User: The target is a DUF1801 domain-containing protein: MTDPRVEEYLAGLADLDARVLPRVQEVRSIVAELAPEAVESFSYGLVGWKLRRKPLLYVGGFARHVGLYATPSGHEAFAAELSQYKQGKGSVQLPLDRDLPTDLVRRIVAFRVEQVAGG

The starting nanobody, numbered sequentially along its chain: QVQLQESGGGLVQAGGSLRLSCAASEHPSRTYAMGWFRQAPGKEREFVAAITWDGRDTYYADSVKGRFTISRDNAKRTQYLQMSSLKPEDTAVYYCAAILGGIPFEDAIEVDYWGQGTQVTVSS

Every structure and effect on binding here is computed, not measured.

The first design is Y59D/G101R. Binder Tyr59, in CDR2, packs against target Tyr44 and hydrogen-bonds to its backbone, while the backbone of Gly101, in CDR3, bonds to target Tyr9 and Gly61. Does predicted binding go down?

Model: Yes, sharply, and no reliable pose emerges. Losing the aromatic ring or crowding a long arginine into glycine's space could each explain it.

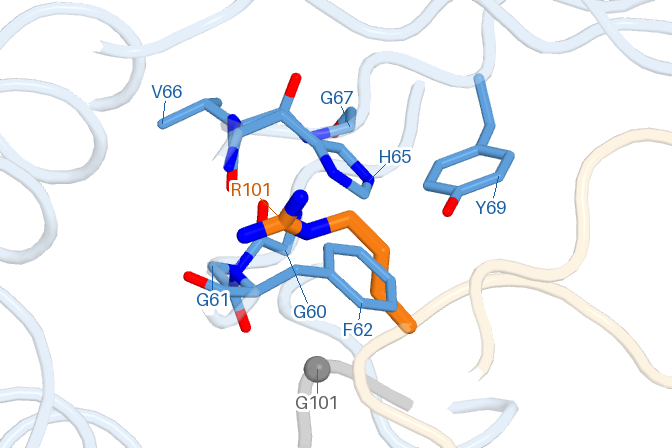
G101R near target Gly61, Phe62 and His65, with the old side chain gray, the new one orange and target residues blue. Each close-up shows one of several predicted models, with close polar atoms joined by dashes; a bond that most other predictions lack is treated as absent in the text.

User: Take W53F/D57Y. In CDR2, Trp53 lies against target Glu8, Tyr9 and Phe42 and hydrogen-bonds to Glu8, while Asp57 forms a salt bridge with target Arg5. Summarise the predicted consequence.

Model: Reduced binding is predicted, with an uncertain pose. Phenylalanine lacks tryptophan's hydrogen-bond donor and tyrosine lacks aspartate's charge, so either may contribute.

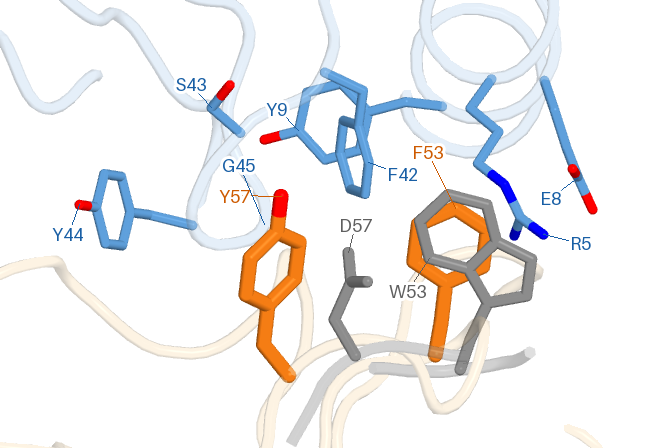
W53F/D57Y beside target Arg5, Glu8, Tyr9 and Phe42.

User: Would T31L/G101S disrupt binding? Thr31, in CDR1, rests on the target helix at Glu8, Tyr9 and Gly12, and Gly101 bonds to target Tyr9 and Gly61.

Model: Yes, severe disruption is predicted, and the binder cannot be placed reliably. Leucine may be too bulky so near the helix, though serine's share is unknown. The starting design stays.

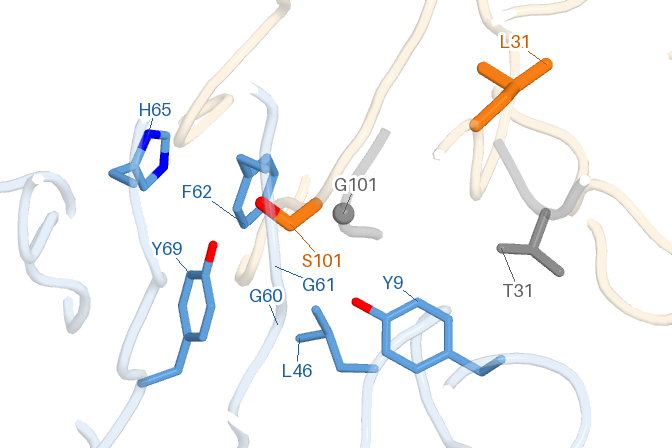
T31L/G101S, with target Tyr9, Gly61 and Phe62.

User: In CDR3, Ile103 makes a backbone-to-backbone hydrogen bond with target Tyr44. Asp112 contacts target Phe62 and bonds to the backbone of Ala63. Does binding fall with I103L/D112R?

Model: No, predicted binding rises greatly, so this becomes the best design so far and both edits carry forward. Leu103 keeps the backbone bond, while Arg112 only grazes target Leu16 and Ala63. The binder shifts: its Glu110 now bonds to the Ala63 backbone, its Asp107 meets target Gly88, and its Arg30 loses target Ala11 and a backbone bond to Asp15. The gain may come from this repositioning, but neither edit can be credited alone.

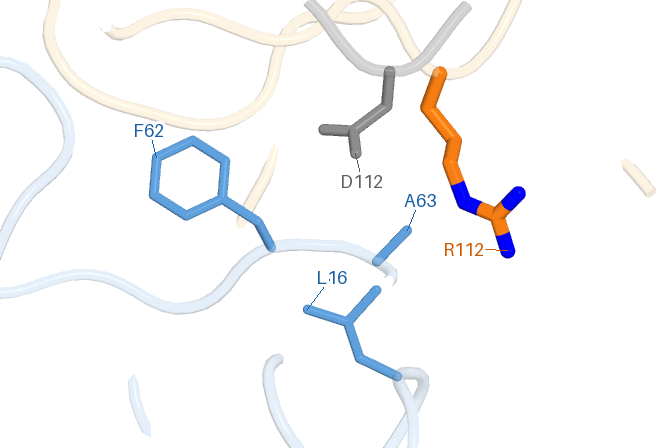
D112R near target Leu16, Phe62 and Ala63.

User: Summarise the effect of D57N/D107Y. Asp57 pairs with target Arg5, and Asp107, in CDR3, touches a target loop at Gly88 and bonds to the Lys89 backbone.

Model: Predicted binding is reduced. Asn57 merely brushes target Tyr44, and Tyr107 keeps the Gly88 contact without the hydrogen bond. Binder Arg30 gains a salt bridge with target Glu8, apparently too little to offset those polar losses.

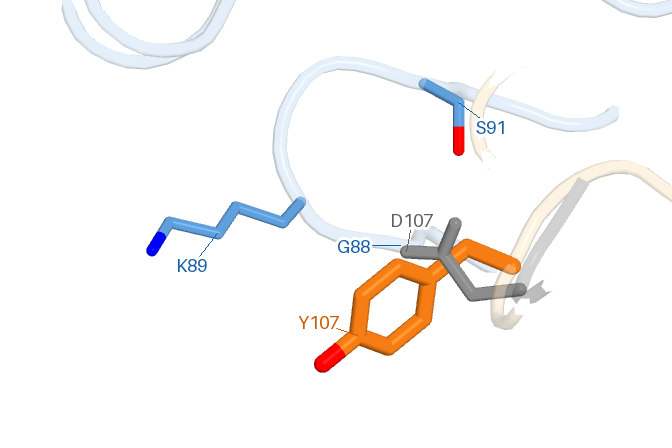
D107Y beside target Gly88, Lys89 and Ser91.

User: Would L100W/D107L disrupt binding? Leu100, in CDR3, sits against target Leu16 and Phe62, and Asp107 holds the loop at target Gly88 and Lys89.

Model: Yes, the predicted loss is large. Trp100 lies on target Gly12, Leu13 and Leu16, and Leu107 moves to target Leu46, Phe62, Gly67 and Ser91. As the binder shifts, its Tyr32 reaches target Tyr44 and Gly45, but its Thr31 and Trp53 lose helix contacts. The new hydrophobic packing seems to cost CDR1 and CDR2 their fit.

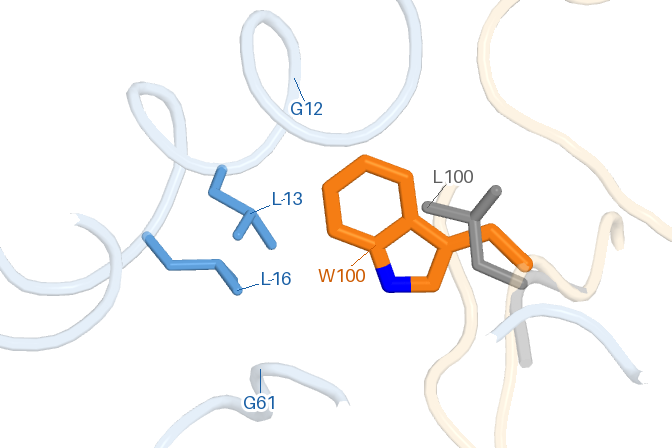
L100W among target Gly12, Leu13 and Leu16.

User: Arg30, in CDR1, leans on target Glu8, and Leu103 bonds to the target's Tyr44 backbone. Does binding drop with R30V/L103K?

Model: Yes, steeply in the prediction, with no dependable pose. Valine gives up a long, positive side chain beside an acidic residue, and lysine brings charge near an aromatic surface. Either could hurt.

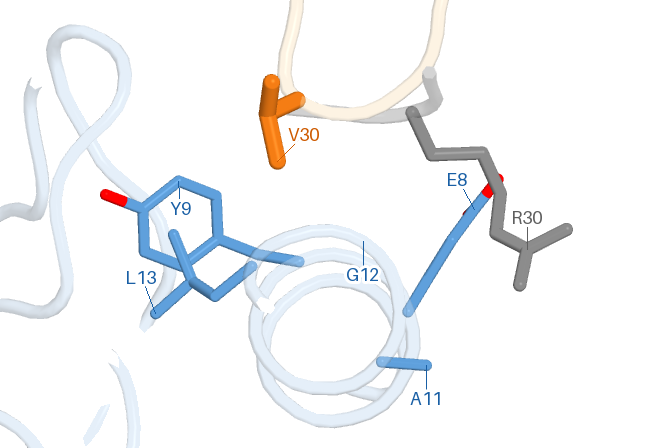
R30V near target Glu8, Ala11 and Gly12.

User: What is the consequence of D57Q/A108Y? Asp57 pairs with target Arg5, while Ala108, in CDR3, packs against target Tyr69 and bonds to it through its own backbone.

Model: Much weaker binding is predicted. Gln57 hardly reaches target Tyr44. Tyr108 nestles among target Phe62, Gly67, Ser91 and Gln93, bonding to the Gly67 backbone. However, binder Trp53 loses its packing with target Glu8, and binder Tyr59 and Leu103 lose their bonds to Tyr44, although Gly102 gains one. The ring may win its place by displacing other contacts.

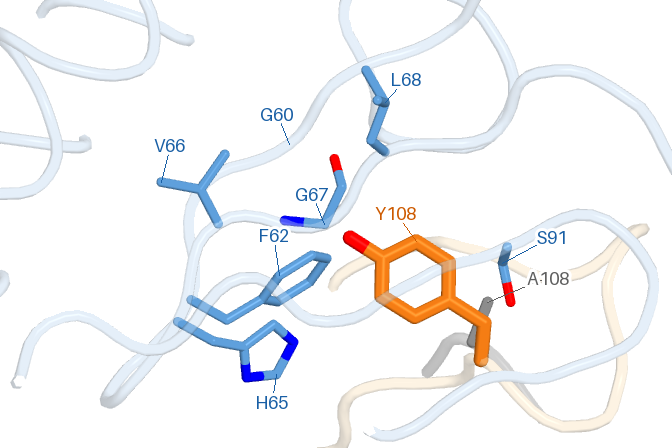
A108Y among target Phe62, Gly67 and Ser91.

User: Would G101S/R112K disrupt binding? Gly101 now only skims target Tyr44, Gly45, Leu46 and Phe62, and Arg112 lightly touches target Leu16 and Ala63.

Model: Yes, a major loss is predicted, and the pose is unreliable. Such faint contacts do not explain it, especially as both edits are chemically mild.

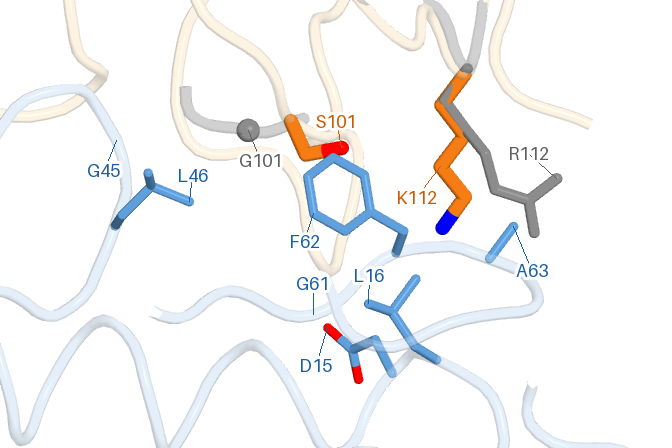
G101S/R112K, with target Leu16, Leu46, Phe62 and Ala63.

User: Ser29, in CDR1, contacts target Asp15, and Gly102, in CDR3, grazes target Tyr44, Leu46 and Phe62. Does binding go down with S29N/G102P?

Model: Yes, predicted binding falls a long way, without a credible pose. Glycine allows backbone angles that proline forbids, so CDR3 may lose its shape. Asparagine could also contribute.

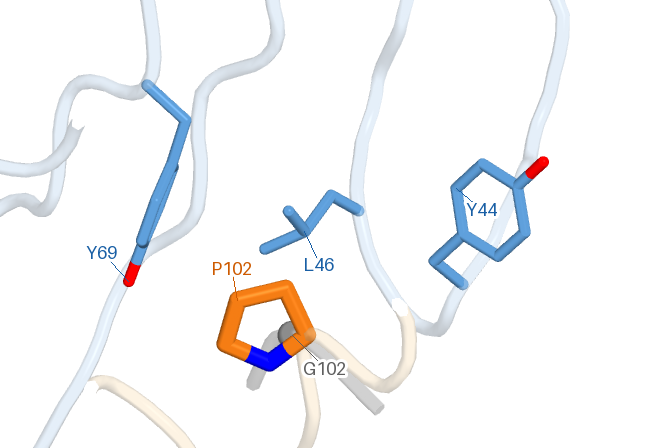
G102P near target Tyr44, Leu46 and Tyr69.

User: Summarise the effect of G101D/A108P. Gly101 lies close to target Leu46 and Phe62, and the Ala108 backbone bonds to target Tyr69.

Model: Greatly reduced binding is predicted, with no trustworthy placement. Aspartate would put charge beside hydrophobic residues, while proline restricts the loop and has no backbone NH. Both are plausible causes.

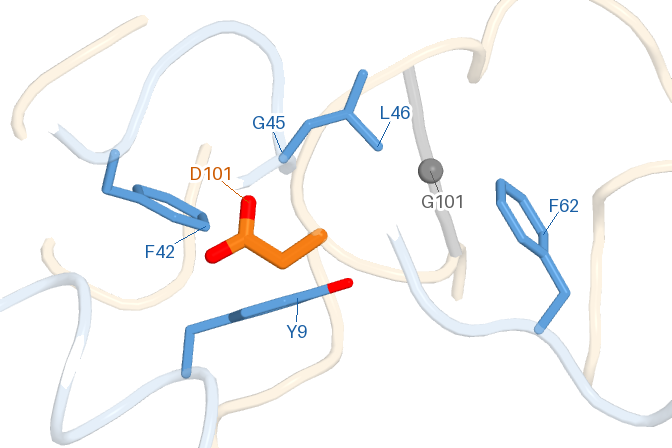
G101D beside target Gly45, Leu46 and Phe62.

User: Would D54T/G102R disrupt binding? Asp54, in CDR2, forms a salt bridge with target Arg5, and Gly102 skims target Tyr44, Leu46 and Phe62.

Model: Yes, heavy disruption is predicted, and no convincing pose remains. Threonine cannot form the salt bridge, and arginine, like proline, may deny position 102 the compactness and flexibility of glycine.

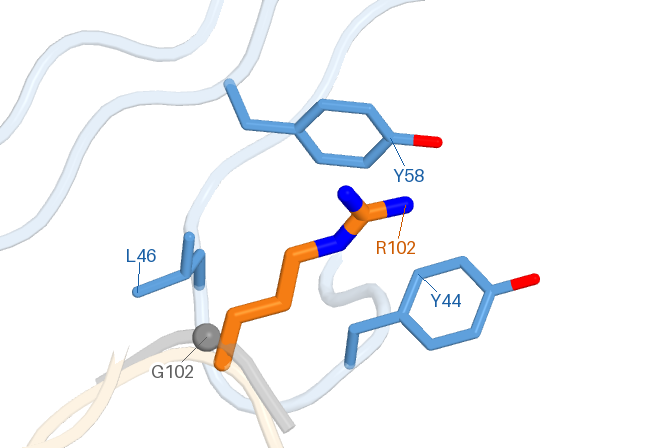
G102R near target Tyr44, Leu46 and Tyr58.

User: Leu100 packs between target Leu16 and Phe62, and Leu103 bonds to the target's Tyr44 backbone. Does L100V/L103N lower binding?

Model: Yes, predicted binding is far lower. Val100 touches only Phe62, and Asn103 rests on Tyr44 without the backbone bond. The binder shifts, bringing its Tyr32 and Gly102 to Tyr44 while its Thr31 and Trp53 lose helix contacts. With tryptophan also losing Leu100's pair of partners, leucine may be the size that spans them, though neither edit is isolated.

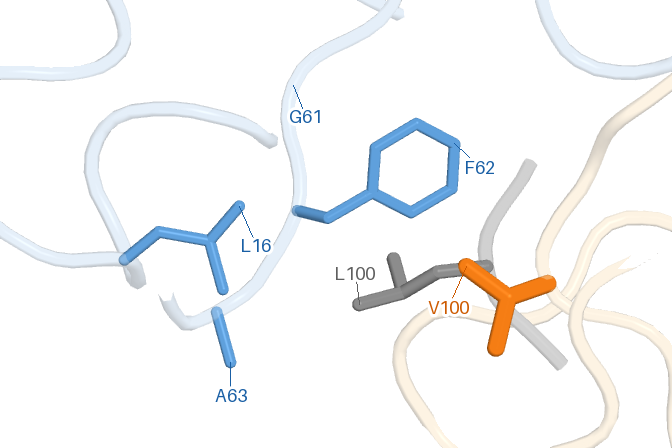
L100V near target Leu16, Phe62 and Ala63.

User: What does Y32V/D107Y do to binding? Tyr32, in CDR1, just reaches target Leu16, while Asp107 contacts target Gly88 and Lys89.

Model: Predicted binding is much reduced, and the pose is uncertain. The earlier design with D107Y keeps a pose, so losing Tyr32's ring may add harm, perhaps by unsettling the binder's loops. Its slight target contact explains little.

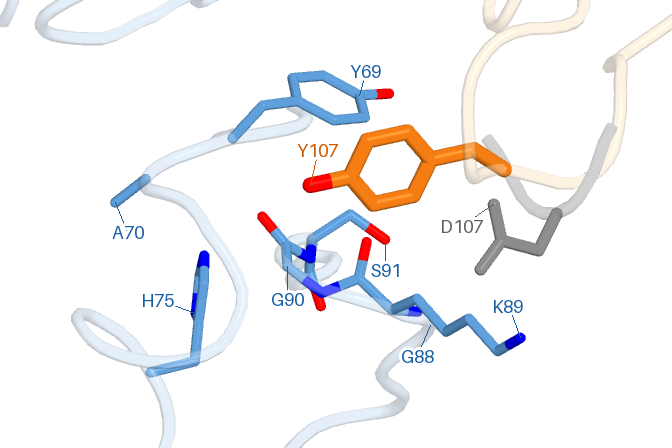
D107Y beside target Gly88, Lys89 and Ser91.

User: Would G101T/A108R disrupt binding? Gly101 skims target Tyr44, Gly45, Leu46 and Phe62, and Ala108 packs against and bonds to target Tyr69.

Model: No, predicted binding improves, and both edits join the best design so far. Thr101 only brushes target Leu46 and Phe62, and Arg108 sits near target Lys86, a like charge, so their own contacts do not explain the gain. The binder shifts again: its Tyr32 packs against and bonds to target Asp15, and its Asp54 packs against Arg5. Meanwhile, its Asp57 loses the Arg5 salt bridge and its Tyr59 leaves target Tyr44. A better fit along the helix may outweigh these losses.

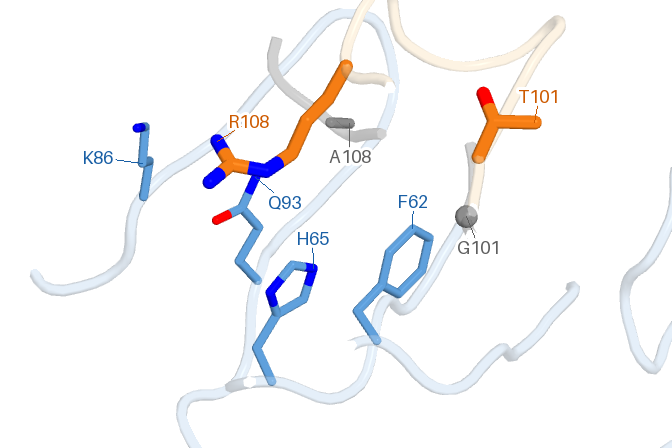
G101T/A108R, with target Phe62, His65, Lys86 and Gln93.

User: Thr31 now packs against target Tyr9, Gly12 and Leu13 and bonds to their backbone, and Tyr32 bonds to target Asp15. Does binding go down with T31E/Y32W?

Model: Yes, the predicted drop is large, with no reliable pose. Glutamate is probably too long for threonine's snug site and adds charge beside an acidic helix. Tryptophan also removes the hydroxyl suited to Asp15.

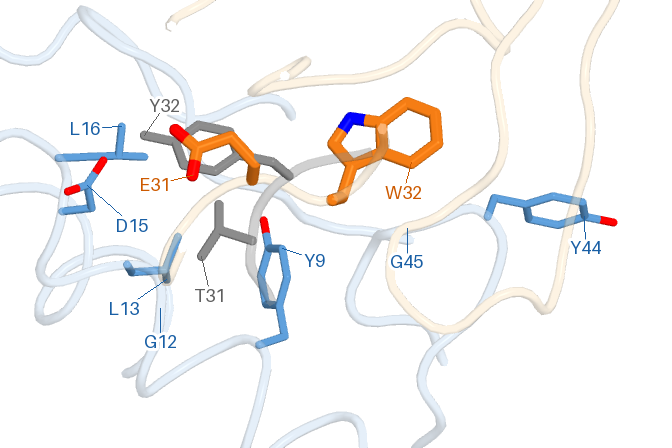
T31E/Y32W beside target Tyr9, Gly12, Leu13 and Asp15.

User: Summarise the consequence of R30Y/G102D. Arg30 lies against target Glu8, and Gly102 lightly touches target Phe62 and Tyr69.

Model: Far weaker binding is predicted, and the placement is doubtful. Position 30 again loses its positive charge near Glu8, and position 102 again loses glycine. Either or both may be responsible.

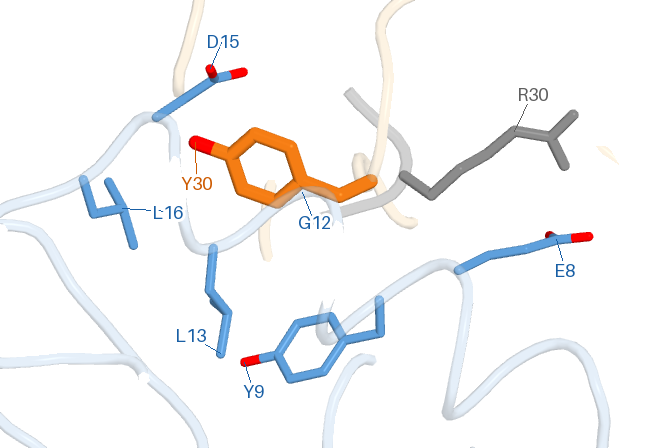
R30Y near target Glu8, Gly12 and Asp15.

User: Would T31I/R108A disrupt binding? Thr31 bonds to the target helix backbone at Tyr9, Gly12 and Leu13, and Arg108 lies near target Lys86.

Model: Yes, severe disruption is predicted, with no dependable pose. Isoleucine keeps threonine's branching but is larger and lacks its hydroxyl, which fits the idea that this site prefers a small polar residue. Restoring Ala108 might also undo part of the earlier gain.

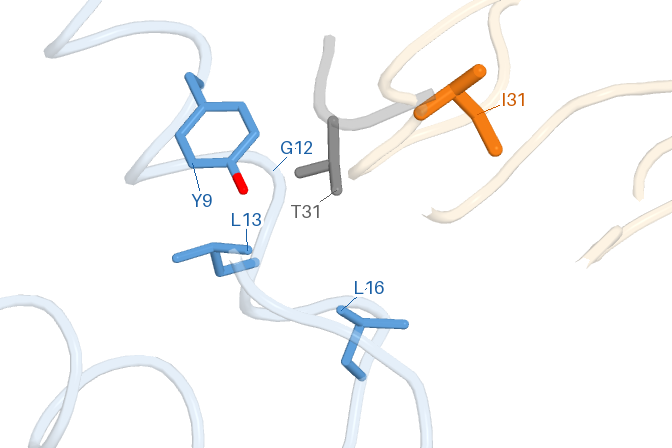
T31I beside target Tyr9, Gly12 and Leu13.

User: Which design is best overall, and what does this target want?

Model: The best carries G101T/I103L/A108R/D112R, with a confidently modelled interface and far better predicted binding than the start: QVQLQESGGGLVQAGGSLRLSCAASEHPSRTYAMGWFRQAPGKEREFVAAITWDGRDTYYADSVKGRFTISRDNAKRTQYLQMSSLKPEDTAVYYCAAILTGLPFEDRIEVRYWGQGTQVTVSS

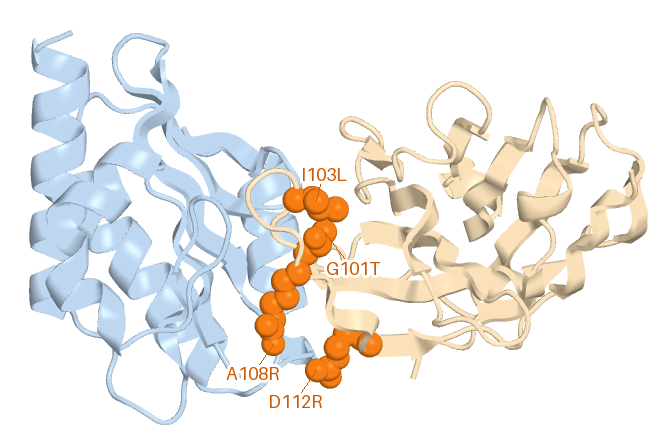
The final complex, with the target pale blue, the binder pale orange and side chains that differ from the start as orange spheres.

Along the target helix, the predictions favor a small hydroxyl-bearing residue at binder position 31, tyrosine at 32 bonding to target Asp15, and arginine at 30 beside target Glu8. In CDR2, they favor Trp53 against target Arg5, Glu8 and Phe42, Asp54 paired with Arg5, and Asp57, which ends up bonding to the target's Tyr44 backbone.

In CDR3, they favor leucine at 100 spanning target Leu16 and Phe62, glycine at 102, and aspartate at 107. The final model also uses binder residues that are never edited: Pro104 and Phe105 cover target Tyr44, with Phe105 extending to Leu46, Tyr58 and Tyr69, while Glu106 bonds to target Tyr69 and Ser91, Glu110 to the Ala63 backbone, and Tyr113 to Asp15.

The favored edits, Leu103 with Arg112 and Thr101 with Arg108, make little direct contact and seem to work by repositioning the binder. Because all edits come in pairs, single-position preferences remain inferences. With that caution, the predictions favor avoiding larger residues at 31, charge at 101 to 103, proline at 102 or 108, and bulky CDR3 additions that gain local packing while loosening the hold on the helix.